Minibinder design against Legionella pneumophila RecR

This site on RecR, a recombination protein from Legionella pneumophila, asks a binder to cover two different kinds of surface at once. One is a stretch of loops and short helical turns rich in proline, glycine and leucine. The other is a helical face that mixes nonpolar side chains with polar ones. Both carry an acidic residue, so the problem is to bury the greasy parts closely without stranding polar groups away from water.

Target sequence: MDALSRLVEALRCLPGVGPKSAQRMVFHLLQHQRQRGLHLASCLEQAMKHISHCQQCNNYTEQTLCTLCQNPNRDSTLLCVVESPADVSAIEQSNSFQGKYFVLMGKISPLDGLGPDDIGLPKLKELIIREKIQEVILALSPSVESQTTIHFIHQLLKDETVNISQLAHGIPSGGELEFLDGNTISSALKNRAVINV

Starting binder: GNDDIQYPANPQLKAFLLQFYIDLVEVAYYQPEKYAKLDDKALFDLFKDIQDVIENQETITKRRLKDIIRRYDEIMEAANS

The two are predicted to dock like this:
């Protein structure tokens, strides 16, 4: 019972796995999948011990540099900045990109206590300068946190001779105000401008 | 009263609120002397409210918009005191 309880508790480390789900998984393994359970344990141990971050792009790898960063046929002046490893995989599957990546592994999130230094923006700037990157493609989500991150990347790089572009993800087009109480919006903008000036 | 009137959360309004969010991040993470003057709960609640309007709302009441603007102005006034 202690081993069973410890395994159930351990599986709860996974996102979306509650106590009932963890217990069902453990009973399934014990009743039907013991050999695969042993294989799973081995794979988990090996992955946790040997997978780290690529020293250049921050993606997951067992090596010092990932396979993409080691590839001399890739354009070292073209950098695609993404939030996660899944984004790298998605872009690679398109076969449309021959540059290199930087994986933020997150975004600026005041609610989570993650500021610009917590997502490696200085490390991104150092990479851009060191590798003489000519174009940075920002492939980030449309969320408030990601749009905030984009703003600070632009500020970080404002004095560098690098072209910054963004992939379209259904970016809102500028629209006319079609129907609003103009006095409320106008007064808020006027009062804000006066106070801030 | 008319504070229950609903406005569309269109791209121009969302861009306006995003600028508030960015200004608050600037104070919180790049201006520690100003941040030290702020109420952390008020700041956290404002981040949360702005993010909710931008990401989750198709409309916003006049009352809610005025409340967000007032709270932003109070925080920025405190930061600059």
């Amino acid at each position: 019972m202690d081993a069973l309880s410890r395994l159930v508790e351990a599986l709860r480390c996974l996102p979306g796995v509650g106590p009932k789900s963890a217990q069902r998984m453990v009973f399934h393994l014990l009743q039907h999948q013991r050999q695969r359970g042993l294989h799973l344990a081995s794979c988990l141990e090996q992955a946790m011990k040997h997978i780290s971050h690529c020293q250049q792009c921050n993606n997951y790898t067992e090596q010092t540099l990932c396979t993409l960063c080691q590839n001399p046929n890739r354009d070292s002046t073209l950098l695609c900045v993404v939030e996660s490893p899944a984004d790298v995989s998605a872009i690679e599957q398109s076969n449309s990109f021959q540059g290199k990546y930087f994986v933020l592994m997150g975004k600026i999130s005041p609610l989570d206590g993650l500021g610009p230094d917590d997502i490696g923006l200085p490390k991104l700037k150092e990479l851009i300068i060191r590798e003489k990157i000519q174009e940075v493609i920002l492939a980030l989500s449309p969320s408030v946190e990601s749009q905030t991150t984009i703003h600070f990347i632009h500020q970080l790089l404002k004095d560098e001779t690098v072209n910054i572009s963004q992939l379209a993800h259904g970016i809102p087009s500028g629209g006319e105000l079609e129907f609003l109480d103009g006095n409320t919006i106008s007064s808020a903008l006027k009062n804000r401008a006066v106070i801030n000036v | 009263g008319n504070d229950d009137i609903q406005y569309p959360a269109n791209p121009q309004l969302k861009a306006f609120l995003l600028q508030f969010y960015i200004d608050l991040v600037e104070v919180a993470y790049y201006q520690p002397e100003k941040y030290a003057k702020l109420d952390d709960k008020a700041l956290f609640d404002l981040f949360k409210d702005i993010q909710d309007v931008i990401e989750n709302q198709e409309t916003i009441t006049k009352r809610r918009l005025k409340d967000i603007i007032r709270r932003y102005d109070e925080i920025m006034e405190a930061a600059n005191s």

All structures and outcomes here are computed predictions, and none has been confirmed by experiment.

The binder has 81 residues, so any residue numbered above 100 belongs to the target. At the start, binder helix 1 lays Leu18, Tyr21, Ile22, Val25 and Glu26 along the target helix running from Val144 to Phe152, while Tyr29 and Tyr30 reach the Leu114 to Pro116 stretch. From helix 3, Phe44, Phe47 and Lys48 cover Pro110 and Leu111, and Gln51, Ile54 and Glu55 gather around Val144. Each step makes one or more swaps in the parent, meaning the best design so far.

Step 1. With F44M in place, the binder is predicted to bind about as well as the parent. Position 44, in helix 3, rests against the target's Leu111 whether it is a rigid ring or a flexible thioether, and both are reasonable partners for a leucine. The pose shifts and binder Val25 picks up Ile108, with no clear net benefit. The parent stays.

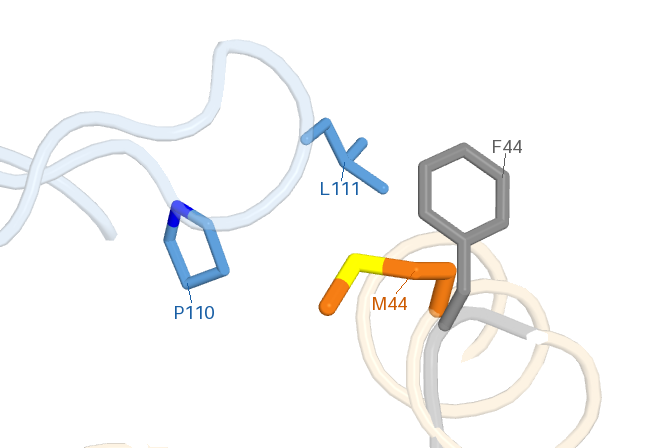
F44M beside target Pro110 and Leu111, with the old side chain in gray, the new one in orange and target residues in blue. Dashes in these pictures mark polar contacts in a single prediction; only those that persist from model to model count as bonds in the text.

Step 2. According to the prediction, Y7A/K48R makes the binder no better or worse at holding the target. Position 7, in a binder strand, has no stable contact as tyrosine or alanine. Arg48 lies against Leu111 just as Lys48 does, probably because both offer a nonpolar stem ending in a charge that can stay wet. Neither swap is kept.

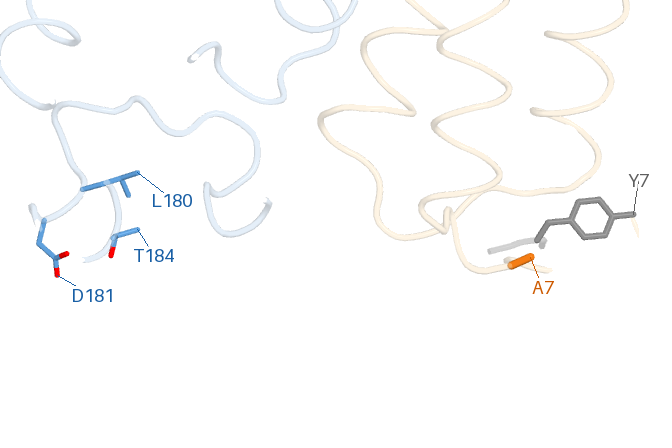
Y7A shown with target Leu180, Asp181 and Thr184.

Step 3. Applied to this binder, V25F is predicted to be detrimental to binding. Val25 sits in helix 1 against the target's Thr148 and Phe152. The new ring keeps Phe152, leaves Thr148 and spreads over Ile108, Pro110, Gly115 and Pro116. Binder Phe44 gains Pro110, but Tyr29 loses Leu114. The ring may be wedging into space its neighbours need, so touching more of the target need not mean fitting it better. Val25 remains.

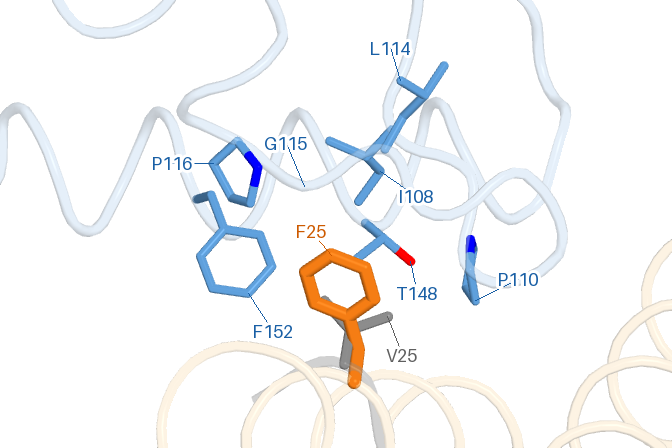
V25F among target Ile108, Pro110, Leu114, Gly115, Pro116, Thr148 and Phe152.

Step 4. Between the parent and the Q12L variant, the better predicted binder is the parent. Neither glutamine nor leucine at this helix 1 position holds a lasting contact with the target, and the only contact change is that binder Val25 gains Ile108. The contacts do not explain the decline, and the swap is dropped.

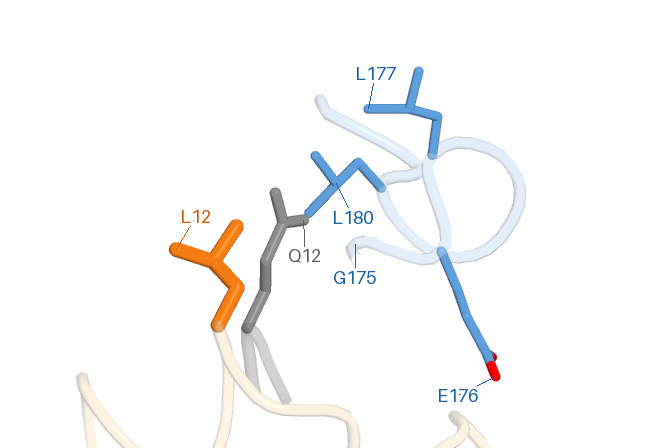
Q12L shown with target Gly175, Glu176, Leu177 and Leu180.

Step 5. With V25Y in place, the binder is expected to bind far worse. Valine's contacts with Thr148 and Phe152 give way to a complex too uncertain to read. Taken with step 3, this suggests that an aromatic ring is too bulky here, and that adding a hydroxyl in a largely nonpolar spot compounds the trouble. The parent is unchanged.

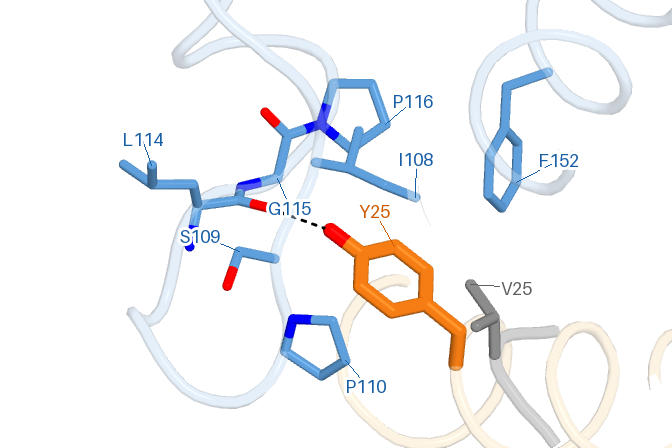
V25Y shown with target Ile108 to Pro110, Leu114 to Pro116, and Phe152.

Step 6. The prediction has Y21V making the binder much worse at holding the target. Tyr21, in helix 1, spans the two halves of the site, touching Pro110 on one side and Val144 and Thr148 on the other. The valine variant cannot be placed reliably on the target. A short, branched side chain presumably cannot bridge that gap, and Tyr21 is retained.

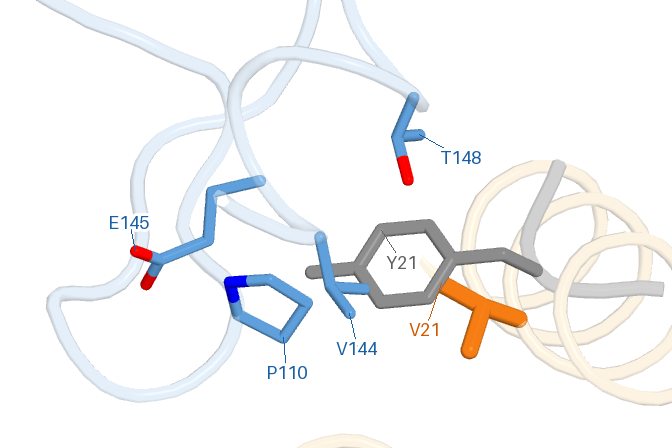
Y21V shown with target Pro110, Val144, Glu145 and Thr148.

Step 7. Y29F is predicted to be beneficial for binding. Tyr29, in helix 1, lies on the target's Leu114, Gly115 and Pro116, and phenylalanine keeps these while adding Pro110 and Gly113. Nearby, binder Val25 gains Ile108 and Pro116, and Tyr30 forms a hydrogen bond to Asp117. Glycines leave the backbone open to a flat ring, and removing the hydroxyl probably lets this one settle closer without burying a polar group. The variant becomes the parent.

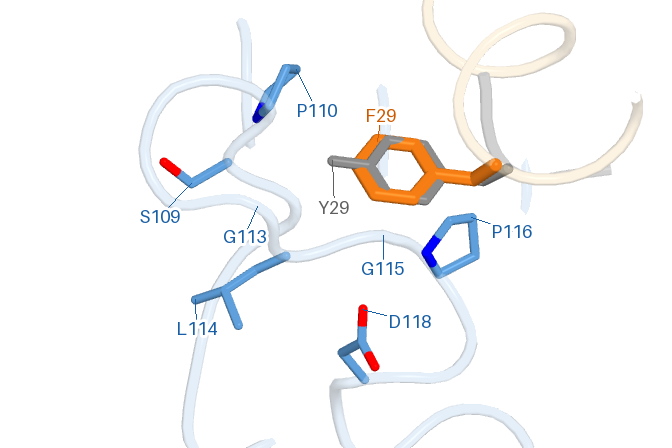
Y29F beside target Ser109, Pro110, Gly113 to Pro116, and Asp118.

Step 8. Of the parent and the F44L/Q51Y variant, neither is the better predicted binder. Leu44 takes over the contact with Leu111. Also in helix 3, Tyr51 preserves the glutamine's contact with Val144 and its hydrogen bond to Glu145, and adds packing against that glutamate. Meanwhile binder Tyr21 and Val25 both lose Thr148. The swaps may each be harmless or may offset one another, and neither is carried forward.

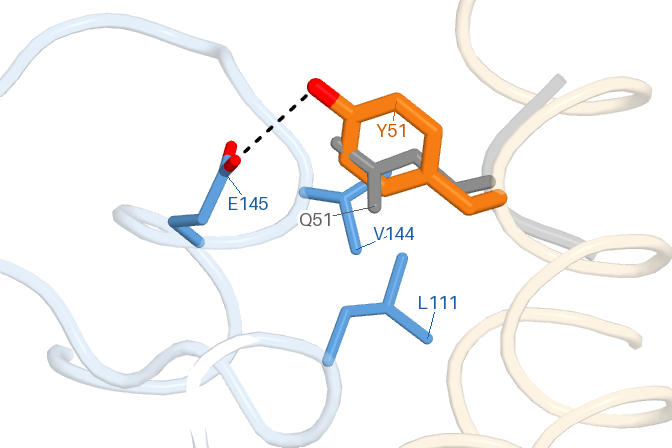
Q51Y shown with target Leu111, Val144 and Glu145.

Step 9. With I22A in place, the binder is modelled as binding worse. In the parent, Ile22 of helix 1 leans on the target's Thr148 and His151, whereas alanine reaches only His151. Trimming the side chain likely leaves a gap over the threonine, whose methyl group suits a nonpolar partner. Ile22 stays.

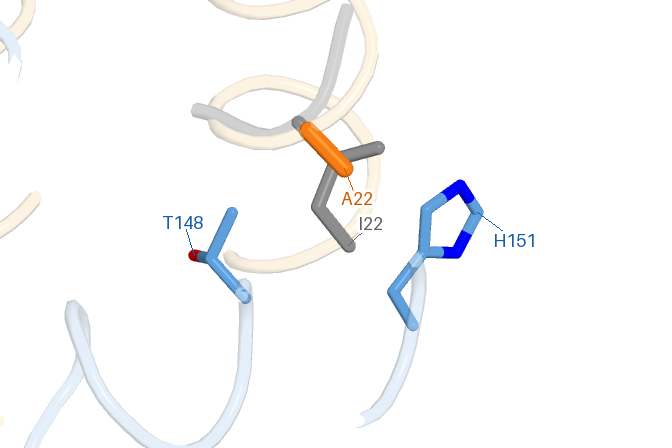
I22A beside target Thr148 and His151.

Step 10. According to the prediction, E26Q leaves the binder's hold on the target about the same. Glu26, in helix 1, only grazes Phe152, while the neutral amide hydrogen-bonds to the target's Gln155. A bond at the rim of an interface competes with water, which may be why this one earns nothing. The swap is not adopted.

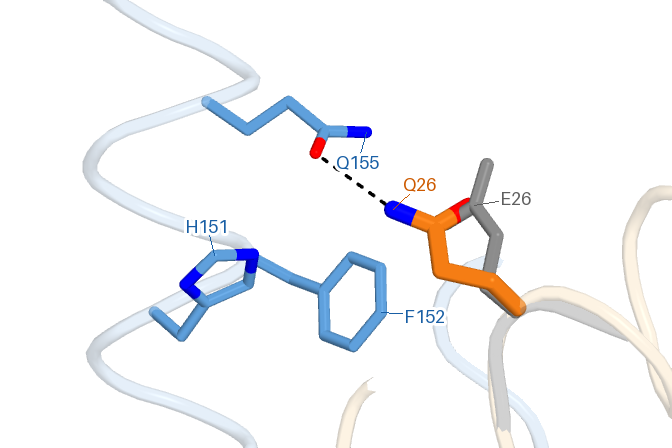
E26Q with target His151, Phe152 and Gln155, with the old binder laid onto the new pose.

Step 11. E55L is predicted to be strongly detrimental to binding. Glu55, in helix 3, lies against Ser143 and Val144 and accepts a hydrogen bond from the Val144 backbone, despite sitting near the like charge of Glu145. Leucine keeps the packing and removes that apparent repulsion, but it cannot make the bond. The likely inference is that satisfying this backbone NH matters more than avoiding the neighbouring acid. The parent keeps Glu55.

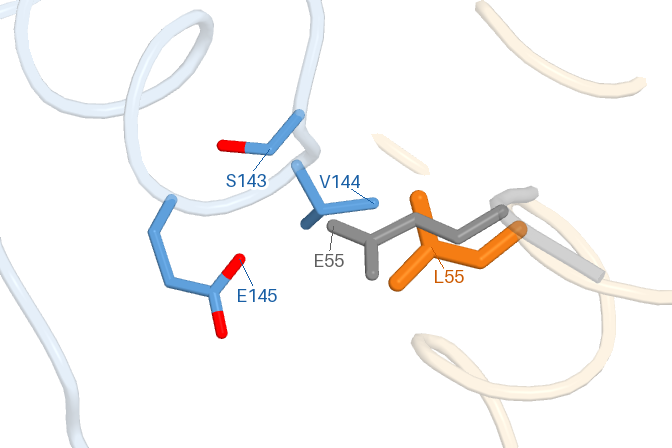
E55L beside target Ser143, Val144 and Glu145.

Step 12. Set against the L18F/F29L variant, the parent is the better predicted binder. In helix 1, Phe18 extends leucine's contact with Gln147 to Val144 and Thr148. Leu29, however, retains only Gly113 from the ring's broad footprint. Binder Val25 trades Ile108 and Pro116 for Pro110, Tyr21 loses Thr148, and Phe47 gains Leu111. Losing the flat ring at 29 is a plausible cause, but crowding by Phe18 could also contribute, and the pair does not separate them. Both are discarded.

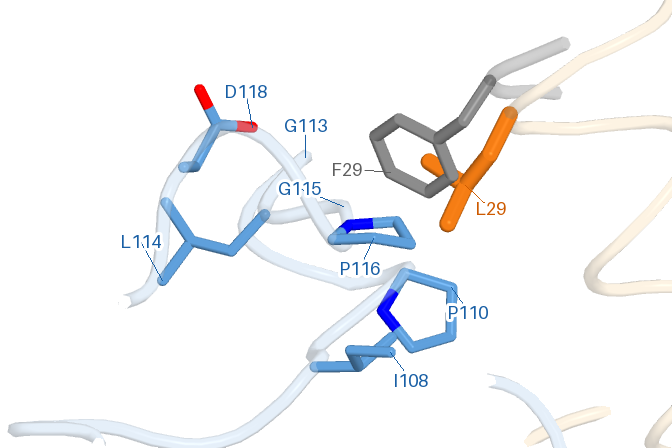
F29L shown with target Ile108, Pro110, Gly113 to Pro116, and Asp118.

Step 13. With I22V/E55M in place, the binder is expected to bind worse. Val22 keeps Thr148 and His151 and also touches Phe152. Met55, like the leucine in step 11, packs against Ser143 and Val144 without the backbone hydrogen bond. That shared loss makes position 55 the likelier culprit, although I22V is not tested alone and the contacts do not say why this decline is milder. The parent stands.

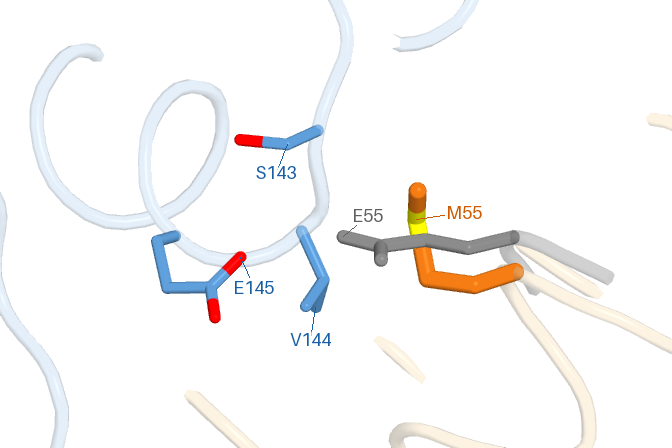
E55M beside target Ser143, Val144 and Glu145.

Step 14. The prediction makes V25L/E26D far worse at holding the target. Leu25 keeps Ile108, Pro116 and Phe152 but exchanges Thr148 for Pro110, and the shorter Asp26 gives up glutamate's faint touch on Phe152. The result fits the pattern of larger residues faring badly at 25. Aspartate is also a poorer helix former than glutamate, however, so the blame cannot be assigned to one swap. Neither is kept.

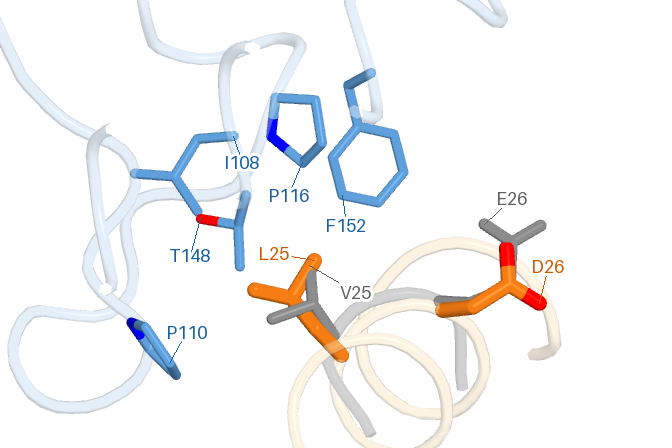
V25L/E26D shown with target Ile108, Pro110, Pro116, Thr148 and Phe152.

Step 15. Applied to the present parent, which carries Y29F, F44M is predicted to be beneficial for binding. Methionine rests against Leu111 as phenylalanine does, so the contacts offer no explanation. The same swap is neutral in step 1, and the two backgrounds differ only at position 29. Perhaps the flexible side chain better suits the way the binder sits with Phe29. This variant becomes the parent.

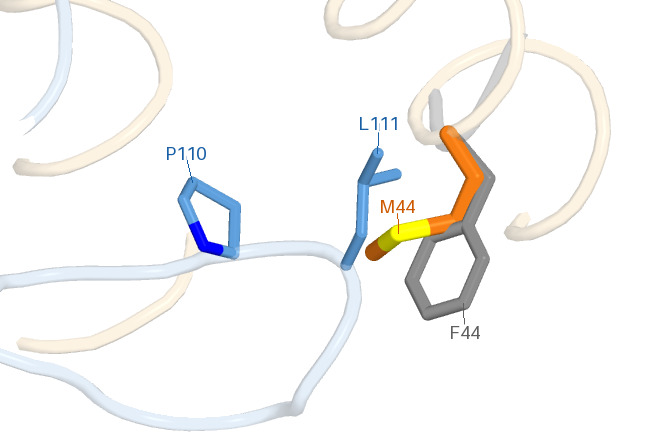
F44M beside target Pro110 and Leu111.

Step 16. Of the parent and the A28K/Y30L variant, the better predicted binder is the variant. Both swaps are in helix 1. Ala28 has no stable contact, and Lys28 only brushes Pro110. Leu30 keeps Pro116 but gives up tyrosine's contacts with Phe152 and Asp117, including the hydrogen bond to the latter, while binder Met44 gains Pro110. That bond is evidently dispensable in this combination. A smaller residue at 30 might ease the fit, or the lysine might complement a fairly acidic site, but neither swap can be credited alone. Both are carried forward.

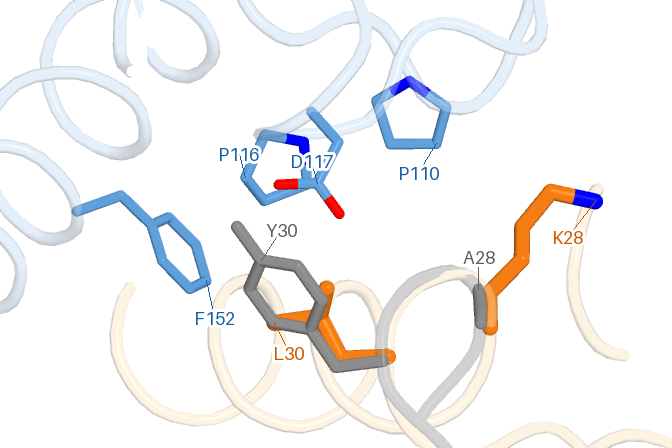
Y30L and A28K shown with target Pro110, Pro116, Asp117 and Phe152.

The best design overall is the step 16 variant, which carries A28K/Y29F/Y30L/F44M relative to the start. It is predicted to bind far better than the starting binder, and its interface is modelled with confidence.

Final binder: GNDDIQYPANPQLKAFLLQFYIDLVEVKFLQPEKYAKLDDKALMDLFKDIQDVIENQETITKRRLKDIIRRYDEIMEAANS

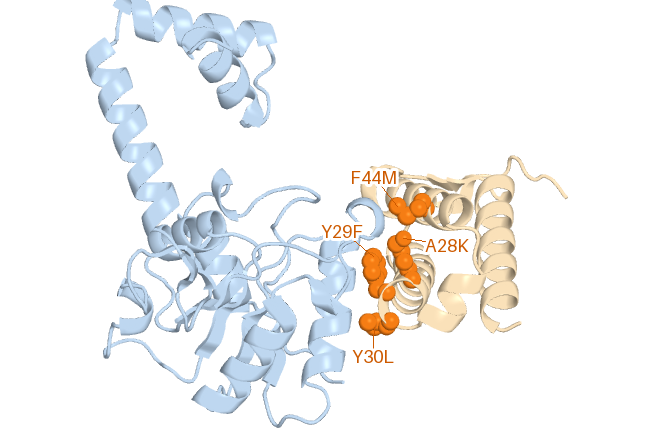
The whole final complex, with the target in pale blue, the binder in pale orange and the side chains that differ from the start as orange spheres.

For this target, the predictions favor a closely fitted nonpolar core on binder helix 1. Position 21 needs reach, supplied here by tyrosine, to bridge Pro110 and the Val144 to Thr148 face. Position 22 does better with isoleucine than alanine against Thr148 and His151. Position 25 suits a compact valine between Ile108, Pro116 and Phe152, and position 29 a phenylalanine over Pro110 and the Gly113 to Pro116 stretch. On helix 3, they favor glutamate at 55 to meet the Val144 backbone, and a nonpolar residue at 44 over Leu111, with methionine preferred once Phe29 is present. Lys28 and Leu30 are favored as a pair.

Positions 26, 48 and 51 appear more forgiving, and side-chain hydrogen bonds to Gln155 or Asp117 do not look necessary. The predictions argue against enlarging position 25, cutting back 21 or 22 to a small side chain, restoring the hydroxyl at 29, or replacing Glu55 with a nonpolar residue to escape the charge of Glu145.